The target is a bacterial tetrahydromethanopterin synthesis protein, or possibly one domain of it.

Target sequence: MIHETVITTASSDGHPHVAPMGVRFEHGLAILAPFKPSKTLDNILETQAAVINFTTDVRIFAGCVTGAQRDWPTRAASRVGSVRLQQSLAHTELLLDHMTDDPQRPVLHMRCVHSEMHAPFGGFNRAQAAVVEGAILVSRLFMLPADKVDREMAYLQIAIDKTAGPDELAAWQWITAAVERFRATGTASESGKSSAPASSHAGTT

Starting nanobody (VHH): QVQLQESGGGLVQAGGSLRLSCAASGNINDFDSMGWYRQAPGKEREFVAAINGEGETKYADSVKGRFTISRDNAKNTVYLQMNSLKPEDTAVYYCASLVLGYWGQGTQVTVSS

This is the structural model for those sequences.
């Protein structure tokens, strides 16, 4: 089972990094598998520490992936040399136990050394799930046909329309703007269909 | 704002190699997908290669197996290693930040027969 979480790390100089990441738990360890290269991986290798943040604030997922908002408030962790989100439902502080190295995707086995609950989970919200799926689509736009993206976005919009609050609407707006911007910047499929937008806006805005 | 600066273009003989670099600066997003595009004179700009923040890649069929895109985690730099170059690869090569929607100024690659 993979949990969609927010991993926070800090550099040896104390610069925070906020990264949405899937986490699994196995034999009492938290398992992280960041792709190379990643700032999360570098920070963990430098400090041996990370923090899992459990949150329903899907603005963090959308904001990081779209670039609309990447800096989220953090504070010092209590037991490890890292940072946590200032607001979350819960957090777990991690120390590196061992790494299975790989040229593309090392596997980090992390010990859970401290956990704290901050607020109750209020139940599932379909708009929150739709934002997470939308963020995944944004990260893969260059790999997907435009008509597939349109069908997926139309389906996700149903959950947004029926169940979104203000935070989910703000996150969804960042996702839709990113899809629109990707199409307008002339990022062509292999067929070379993207000739017009680059002539009017290339490198100027 | 983000600024993208390409380098590493030039003149090379067919069968040769070049490595293009794209240095990103400003308010960069390390989660953004980065891409290489090219435009030959009188032709439309076409996709060459892209890489996302998770390291997943895509290549145009015309360059697959010859070109390799990669990222440097410490330098905010994206590379395009171009091997087995052909005269058809002659173009201006542009770096792009795909989700933020920024373009570099381009670097000329000329492959002589």
């Amino acid at each position: 089972m993979i949990h969609e979480t927010v991993i926070t790390t800090a550099s040896s100089d104390g610069h925070p990094h906020v990264a949405p990441m899937g986490v699994r738990f196995e034999h009492g360890l938290a398992i992280l598998a960041p792709f190379k290269p990643s700032k999360t991986l570098d920070n963990i290798l430098e400090t041996q520490a990370a923090v899992i943040n459990f949150t329903t604030d899907v603005r963090i997922f959308a904001g990081c992936v779209t670039g609309a908002q990447r800096d989220w408030p953090t504070r010092a962790a209590s037991r490890v040399g890292s940072v946590r989100l200032q607001q979350s439902l819960a957090h777990t502080e991690l120390l590196l136990d061992h790494m299975t190295d790989d040229p593309q995707r090392p596997v980090l086995h992390m010990r859970c050394v401290h956990s704290e609950m901050h607020a109750p989970f209020g139940g599932f919200n379909r708009a929150q799930a739709a934002v997470v799926e939308g963020a995944i689509l944004v990260s893969r736009l260059f790999m997907l046909p435009a008509d597939k993206v349109d069908r997926e976005m139309a389906y996700l919009q149903i959950a947004i329309d029926k169940t979104a609050g203000p935070d989910e609407l703000a996150a969804w707006q960042w996702i839709t703007a990113a899809v629109e911007r990707f199409r307008a910047t002339g990022t062509a499929s292999e067929s070379g269909k993207s000739s017009a937008p680059a002539s009017s806006h290339a490198g100027t805005t | 704002q983000v600024q993208l600066q390409e380098s590493g273009g030039g003149l090379v003989q067919a069968g040769g190699s070049l490595r293009l670099s794209c240095a990103a600066s400003g308010n960069i997003n390390d989660f953004d997908s980065m891409g290489w595009y090219r435009q030959a004179p009188g032709k439309e700009r076409e996709f060459v290669a892209a890489i996302n923040g998770e390291g997943e890649t895509k290549y145009a069929d015309s360059v697959k197996g010859r070109f390799t895109i990669s990222r440097d985690n410490a330098k905010n730099t994206v590379y395009l290693q171009m091997n087995s170059l052909k005269p058809e690869d002659t173009a201006v090569y542009y770096c792009a930040s795909l989700v933020l929607g920024y373009w570099g100024q381009g670097t000329q690659v000329t492959v002589s027969s």

The site on the target combined a strand (His17 to Pro20), the stretch from Phe35 to Lys39, and helices with adjoining loops around Cys64 to Arg70, Val138 to Met143 and Arg181 to Thr185. It offered hydrophobic surface interspersed with arginines. Numbering is sequential along each chain and follows no antibody scheme. All structures and outcomes were computed, so every effect on binding is a prediction.

## Variant 1: Y59G

The starting nanobody served as the first template, the design each variant was built on and compared with. Y59G removed a CDR2 ring that had no steady contact with the target. Predicted affinity was essentially unchanged, and the swap was not kept. Gly59 made no steady contact either, consistent with a position outside the interface.

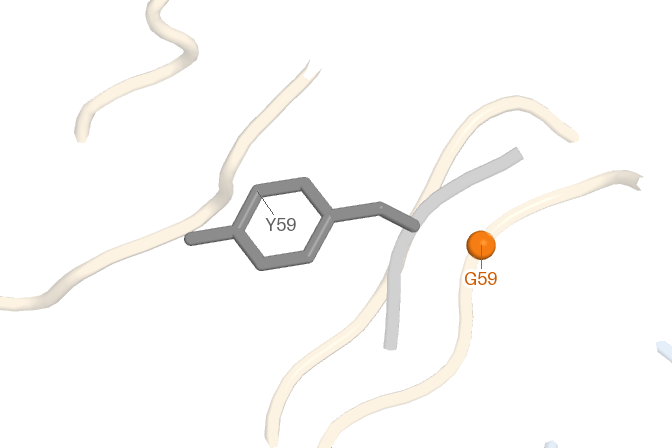
Y59G, with the old side chain gray and the new one orange; target residues, blue in the close-ups, are too distant to appear here. Throughout, dashed lines are the polar contacts of just the one model drawn; the text follows the consensus of the predictions, so the two can differ.

## Variant 2: N29D+N52D+K58Y

The binder's Asn29 hydrogen-bonded to the target's Cys64 backbone and lay against Gly67 and Arg70. In CDR2, Asn52 bonded to the target's Ser139 backbone and touched Phe142, while binder Lys58 rested on Phe142 and Met143. Swapping all three was predicted to destabilize the complex severely. No reliable pose emerged. Placing carboxylates where neutral amides had met the target backbone may have been costly, but the swaps were not separated.

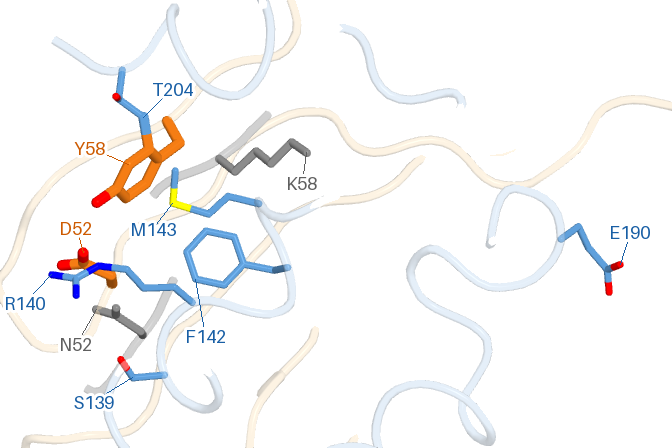
K58Y and N52D near target Ser139, Arg140, Phe142 and Met143.

## Variant 3: G101D

Gly101 in CDR3, which only grazed the target's Thr185, became aspartate. Predicted affinity fell. The nanobody could not be placed with confidence, so it is only a guess that the loop needed glycine's small size or flexibility.

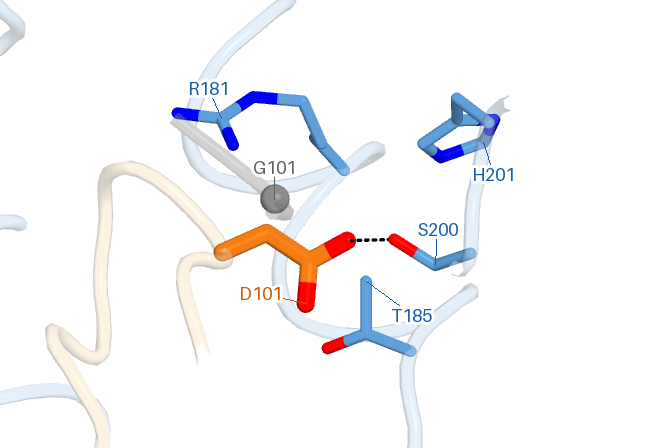
G101D near target Arg181 and Thr185.

## Variant 4: K58P

Proline replaced the binder's Lys58, which lay across the target's Phe142 and Met143. By the model, this variant was far less likely to bind, and its pose was uncertain. Proline lacks both lysine's long aliphatic reach and a backbone NH, so it may have removed packing and distorted the end of CDR2.

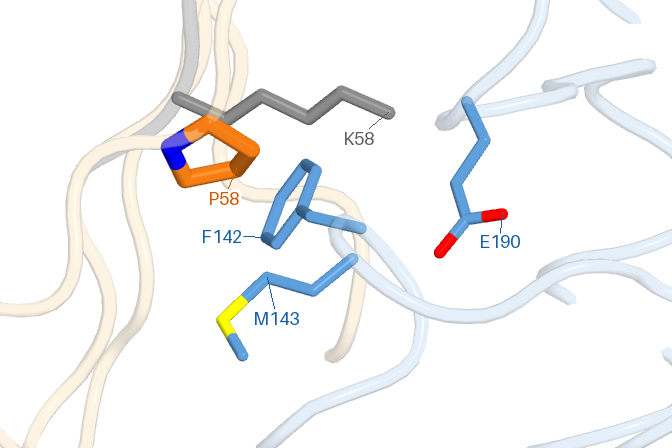
K58P beside target Phe142 and Met143.

## Variant 5: I28L+N29L+V99Y

In CDR1, the Ile28 backbone bonded to the target's Arg70, and Asn29 to the target's Cys64 backbone. Val99 in CDR3 sat against target Thr66 and Val138, with its backbone bonded to Arg181. Together the swaps were predicted to diminish binding.

The pose shifted: Leu28 lost steady contact and Leu29 only brushed target Arg70. Tyr99 bonded to the target's Val138 backbone and contacted Val138, Leu141 and Phe182. Binder Lys58 gained a bond to the target's Phe142 backbone, while binder Trp103 lost its bond to target Thr185. The new contacts apparently did not repay those given up.

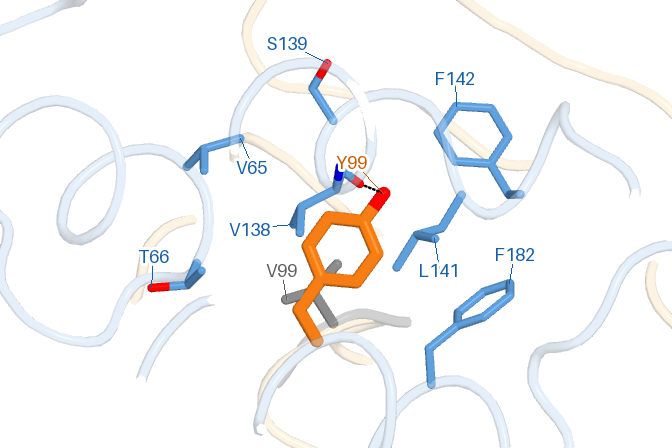
V99Y among target Thr66, Val138, Leu141 and Phe182.

## Variant 6: F31W+L100I+G101W

The binder's Phe31 nestled against target His17, Ala19, Pro20 and Cys64. In CDR3, the Leu100 backbone bonded to target Arg181, and Gly101 skimmed target Thr185. With these swaps, predicted affinity fell steeply, and no dependable pose remained. Two added tryptophans could well have overcrowded the interface, though no single swap can be blamed.

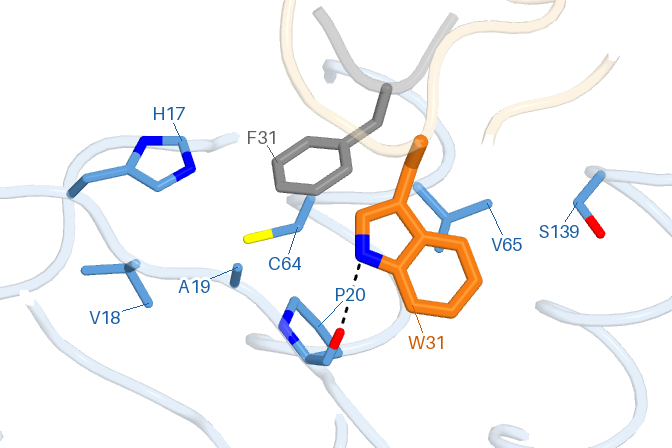
F31W with target His17, Ala19, Pro20 and Cys64.

## Variant 7: V99S

Serine replaced the binder's Val99, whose methyl groups met the target's Thr66 and Val138. The swap was predicted to destabilize the complex greatly. There was no trustworthy pose to inspect, but a small hydroxyl side chain would probably cover this largely nonpolar patch poorly.

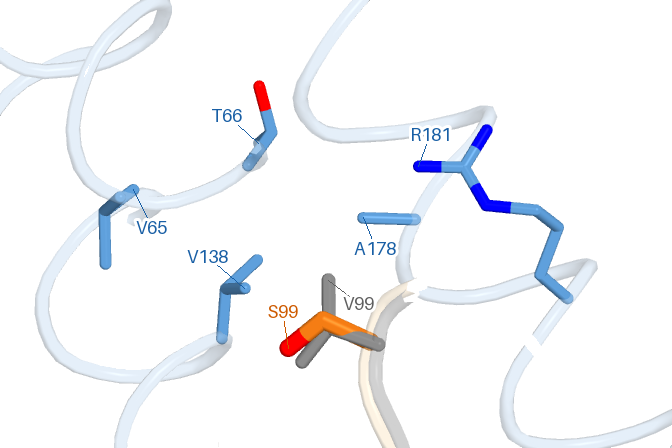
V99S near target Thr66, Val138 and Arg181.

## Variant 8: N52F

The binder's Asn52, bonded to the target's Ser139 backbone and touching Phe142, became phenylalanine. The model made this variant much less likely to bind and gave it no clear placement. The ring could not supply the amide's hydrogen bond and was probably too large for the space.

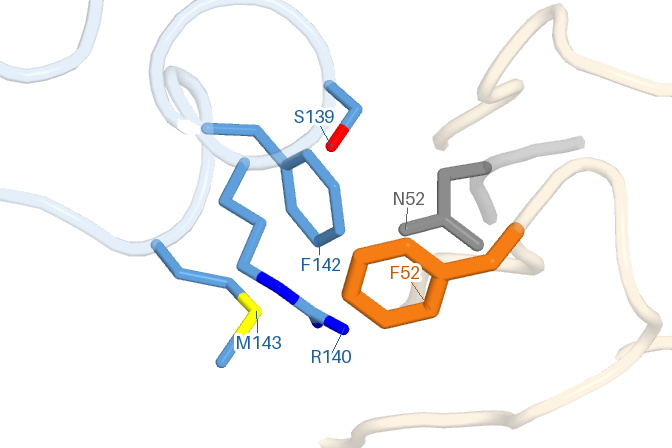
N52F beside target Ser139, Arg140 and Phe142.

## Variant 9: V99I

This swap added one carbon to the binder's Val99, at its contact with target Thr66 and Val138. Predicted affinity rose, and V99I entered the template. Ile99 kept the same partners and the backbone bond to target Arg181. It plausibly filled the space better while preserving valine's branched, nonpolar shape, which neither serine nor tyrosine offered.

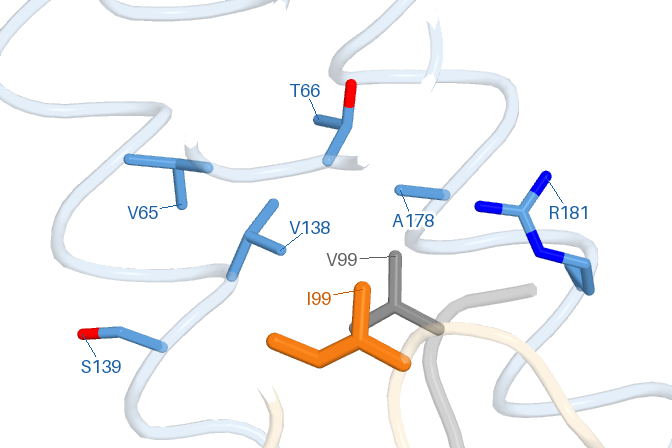
V99I near target Thr66, Val138 and Arg181.

## Variant 10: I51L

Ile51 in CDR2, in only marginal contact with the target's Phe142, became leucine. This was predicted to stabilize the complex, and the template now carried I51L+V99I. Leu51 was just as peripheral, but two contacts seen in the starting design returned: binder Asn73 against target Pro37, and the binder's Leu100 backbone bond to target Arg181. The effect was presumably indirect, perhaps through the seating of CDR2.

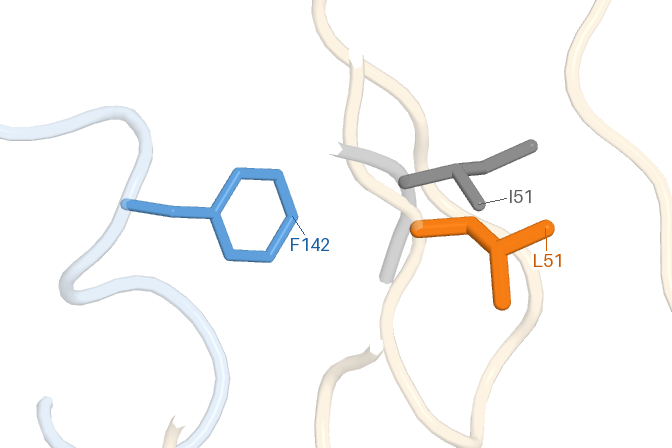
I51L with target Phe142.

## Variant 11: Y102W

Tryptophan replaced Tyr102, a CDR3 residue with no persistent target contact. The swap was predicted to diminish binding. Trp102 found no partner either, yet the pose moved. Binder Asp30 picked up target Ser38 and Lys39, and binder Phe31 met target Arg70, but Asn27, Ile28 and Asn29 in CDR1 lost their hydrogen bonds to the target's Arg70 and Cys64. That trade may explain the decline, although the contacts do not show what caused the movement.

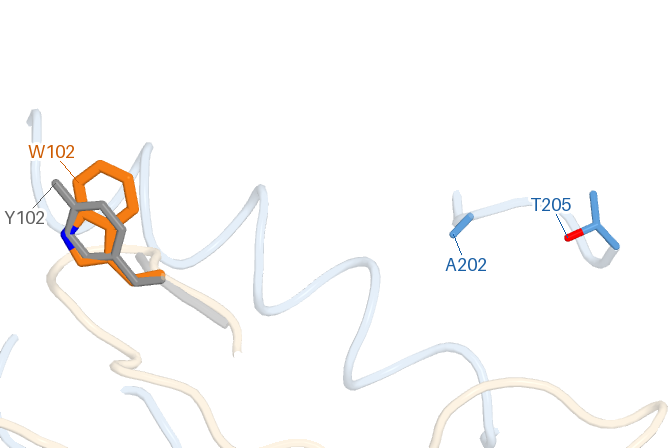
Y102W near target Ala202 and Thr205.

## Variant 12: S33L

Ser33 in CDR1, tucked against the target's Phe142, became leucine. Predicted affinity fell sharply, and the model settled on no convincing pose. Leucine would ordinarily suit an aromatic neighbor, so the likely problem was lack of room.

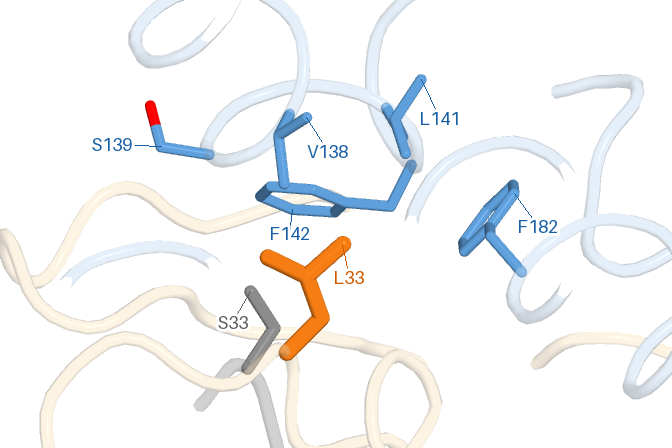
S33L among target Val138, Ser139, Phe142 and Phe182.

## Variant 13: I28V

The binder's Ile28, which held target Arg70 through its backbone, was shortened to valine. Predicted binding stayed about level, and the template was retained. The pose shifted, but Val28 kept that bond, and binder Asn73 gained one to the target's Pro37 backbone. The extra carbon of isoleucine seemed dispensable.

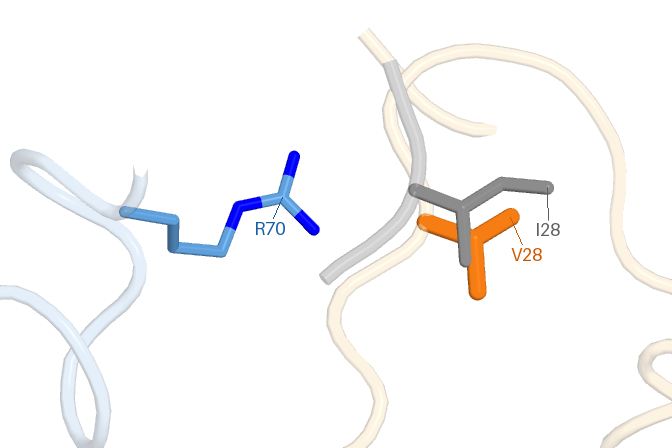
I28V beside target Arg70.

## Variant 14: I28L

The same Ile28, with its backbone bond to target Arg70, next became leucine. This variant was less likely to bind, by the model. In a shifted pose, Leu28 scarcely reached Arg70, and binder Asn27 lost its bond to it too. Binder Glu56 and Asn73 gained contacts with target Arg140 and Pro37, respectively. Since valine was tolerated, branching at the beta carbon may help keep this backbone facing Arg70.

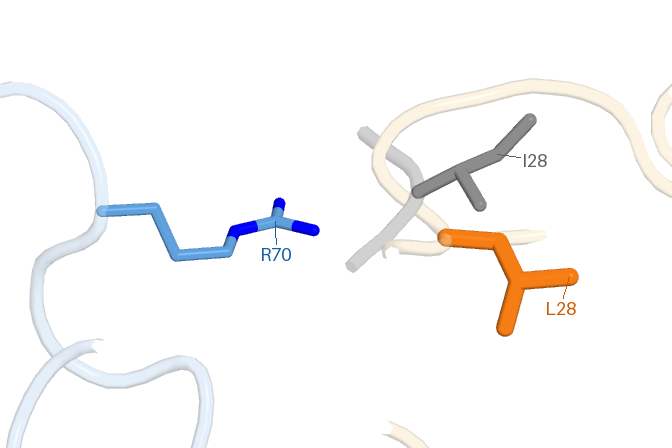
I28L beside target Arg70.

## Variant 15: F31I+I99L+G101A

In the template, binder Phe31 contacted target Ala19, Pro20, Cys64 and Val65. In CDR3, Ile99 met target Thr66 and Val138, and Gly101 lightly touched target Arg181 and Thr185. The combination was predicted to destabilize the complex.

Ile31 lost Pro20, Leu99 exchanged Thr66 for Val65, and Ala101 settled on Thr185. The pose shifted much as with Y102W: binder Asp30 reached target Ser38 and Lys39, while binder residues 27 to 29 lost their bonds to Arg70 and Cys64. Binder Asp32 formed a salt bridge with Arg70 instead. The rearranged CDR1 may account for the loss, but which swap drove it is unresolved.

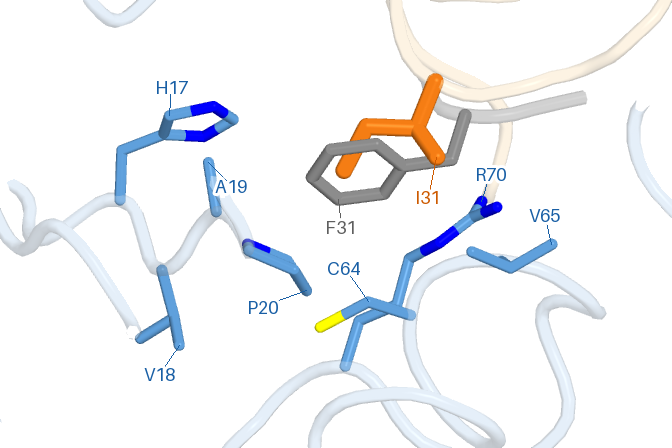
F31I with target Ala19, Pro20, Cys64 and Val65.

## Variant 16: D30E+E56D+T57Y

Asp30 in CDR1 hardly reached the target's His17 and Lys39. In CDR2, Glu56 formed a salt bridge with target Arg140 and leaned on Met143, while Thr57 sat at the fringe of target Phe142 and Met143. The swaps were predicted to boost binding, and all three joined the template.

Glu30 now hydrogen-bonded to His17 and the Lys39 backbone. Asp56 preserved the contacts of glutamate, and Tyr57 remained marginal. The longer reach at position 30 is an attractive explanation, but no variant tested it alone.

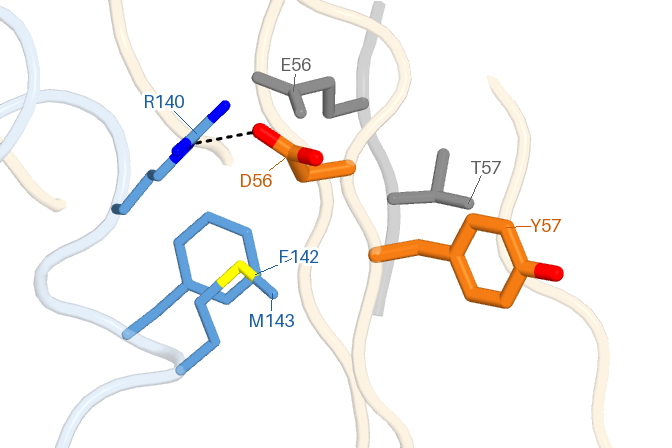
E56D and T57Y near target Arg140, Phe142 and Met143.

## Variant 17: G101D

On the updated template, aspartate again replaced the binder's Gly101, which grazed target Arg181 and Thr185. Predicted affinity fell, and the swap was dropped. Asp101 pressed against both residues without forming a salt bridge. Binder Phe31 gained contact with target Val65, but the binder's Leu100 lost its backbone bond to Arg181, and its Asn73 no longer rested on target Pro37. A side chain here probably disturbed the way CDR3 met the arginine, despite the complementary charge.

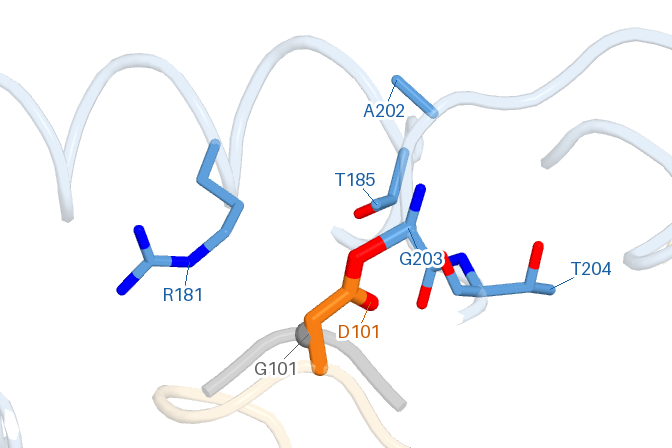
G101D with target Arg181 and Thr185.

## The best design and what the target favors

The best design was variant 16, carrying D30E+I51L+E56D+T57Y+V99I. By the model, it was far more likely to bind than the starting nanobody, and its interface was predicted with confidence.

Final sequence: QVQLQESGGGLVQAGGSLRLSCAASGNINEFDSMGWYRQAPGKEREFVAALNGEGDYKYADSVKGRFTISRDNAKNTVYLQMNSLKPEDTAVYYCASLILGYWGQGTQVTVSS

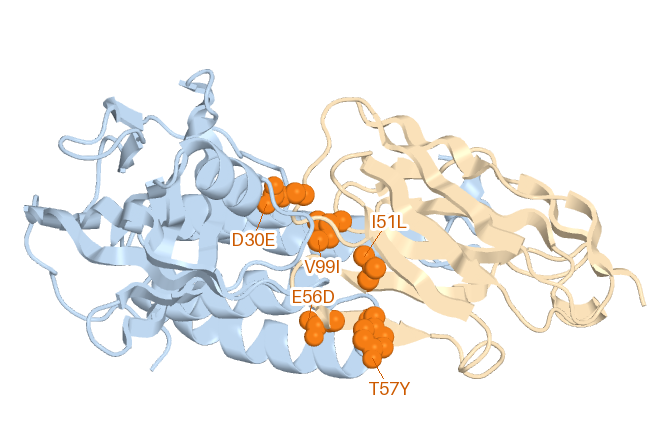
The whole final complex, with the target pale blue, the binder pale orange and side chains that differ from the start as orange spheres.

In CDR1, the predictions favored hydrogen bonds from residues 27 to 29 to the target's Arg70 and the backbone around Cys64, supported by a beta-branched residue at 28. The best design also had Glu30 reaching target His17 and Lys39, and Phe31 covering target Ala19, Pro20 and Cys64.

Around the target's Ser139 and Phe142, they favored compact polar side chains, the binder's Ser33 and Asn52. An acid at binder position 56 paired with target Arg140, binder Lys58 lay over target Phe142 and Met143, and leucine was preferred at binder position 51. In CDR3, isoleucine at 99 best suited target Thr66 and Val138, Leu98 covered target Phe142 and Phe182, and the loop backbone held target Arg181, with glycine retained at 101.

The predictions argued against bulky hydrophobic side chains at binder positions 33 and 52, proline at 58, serine at 99 and aspartate at 101. They also disfavored swaps such as I28L and Y102W, which cost CDR1 its hydrogen bonds to the target's Arg70.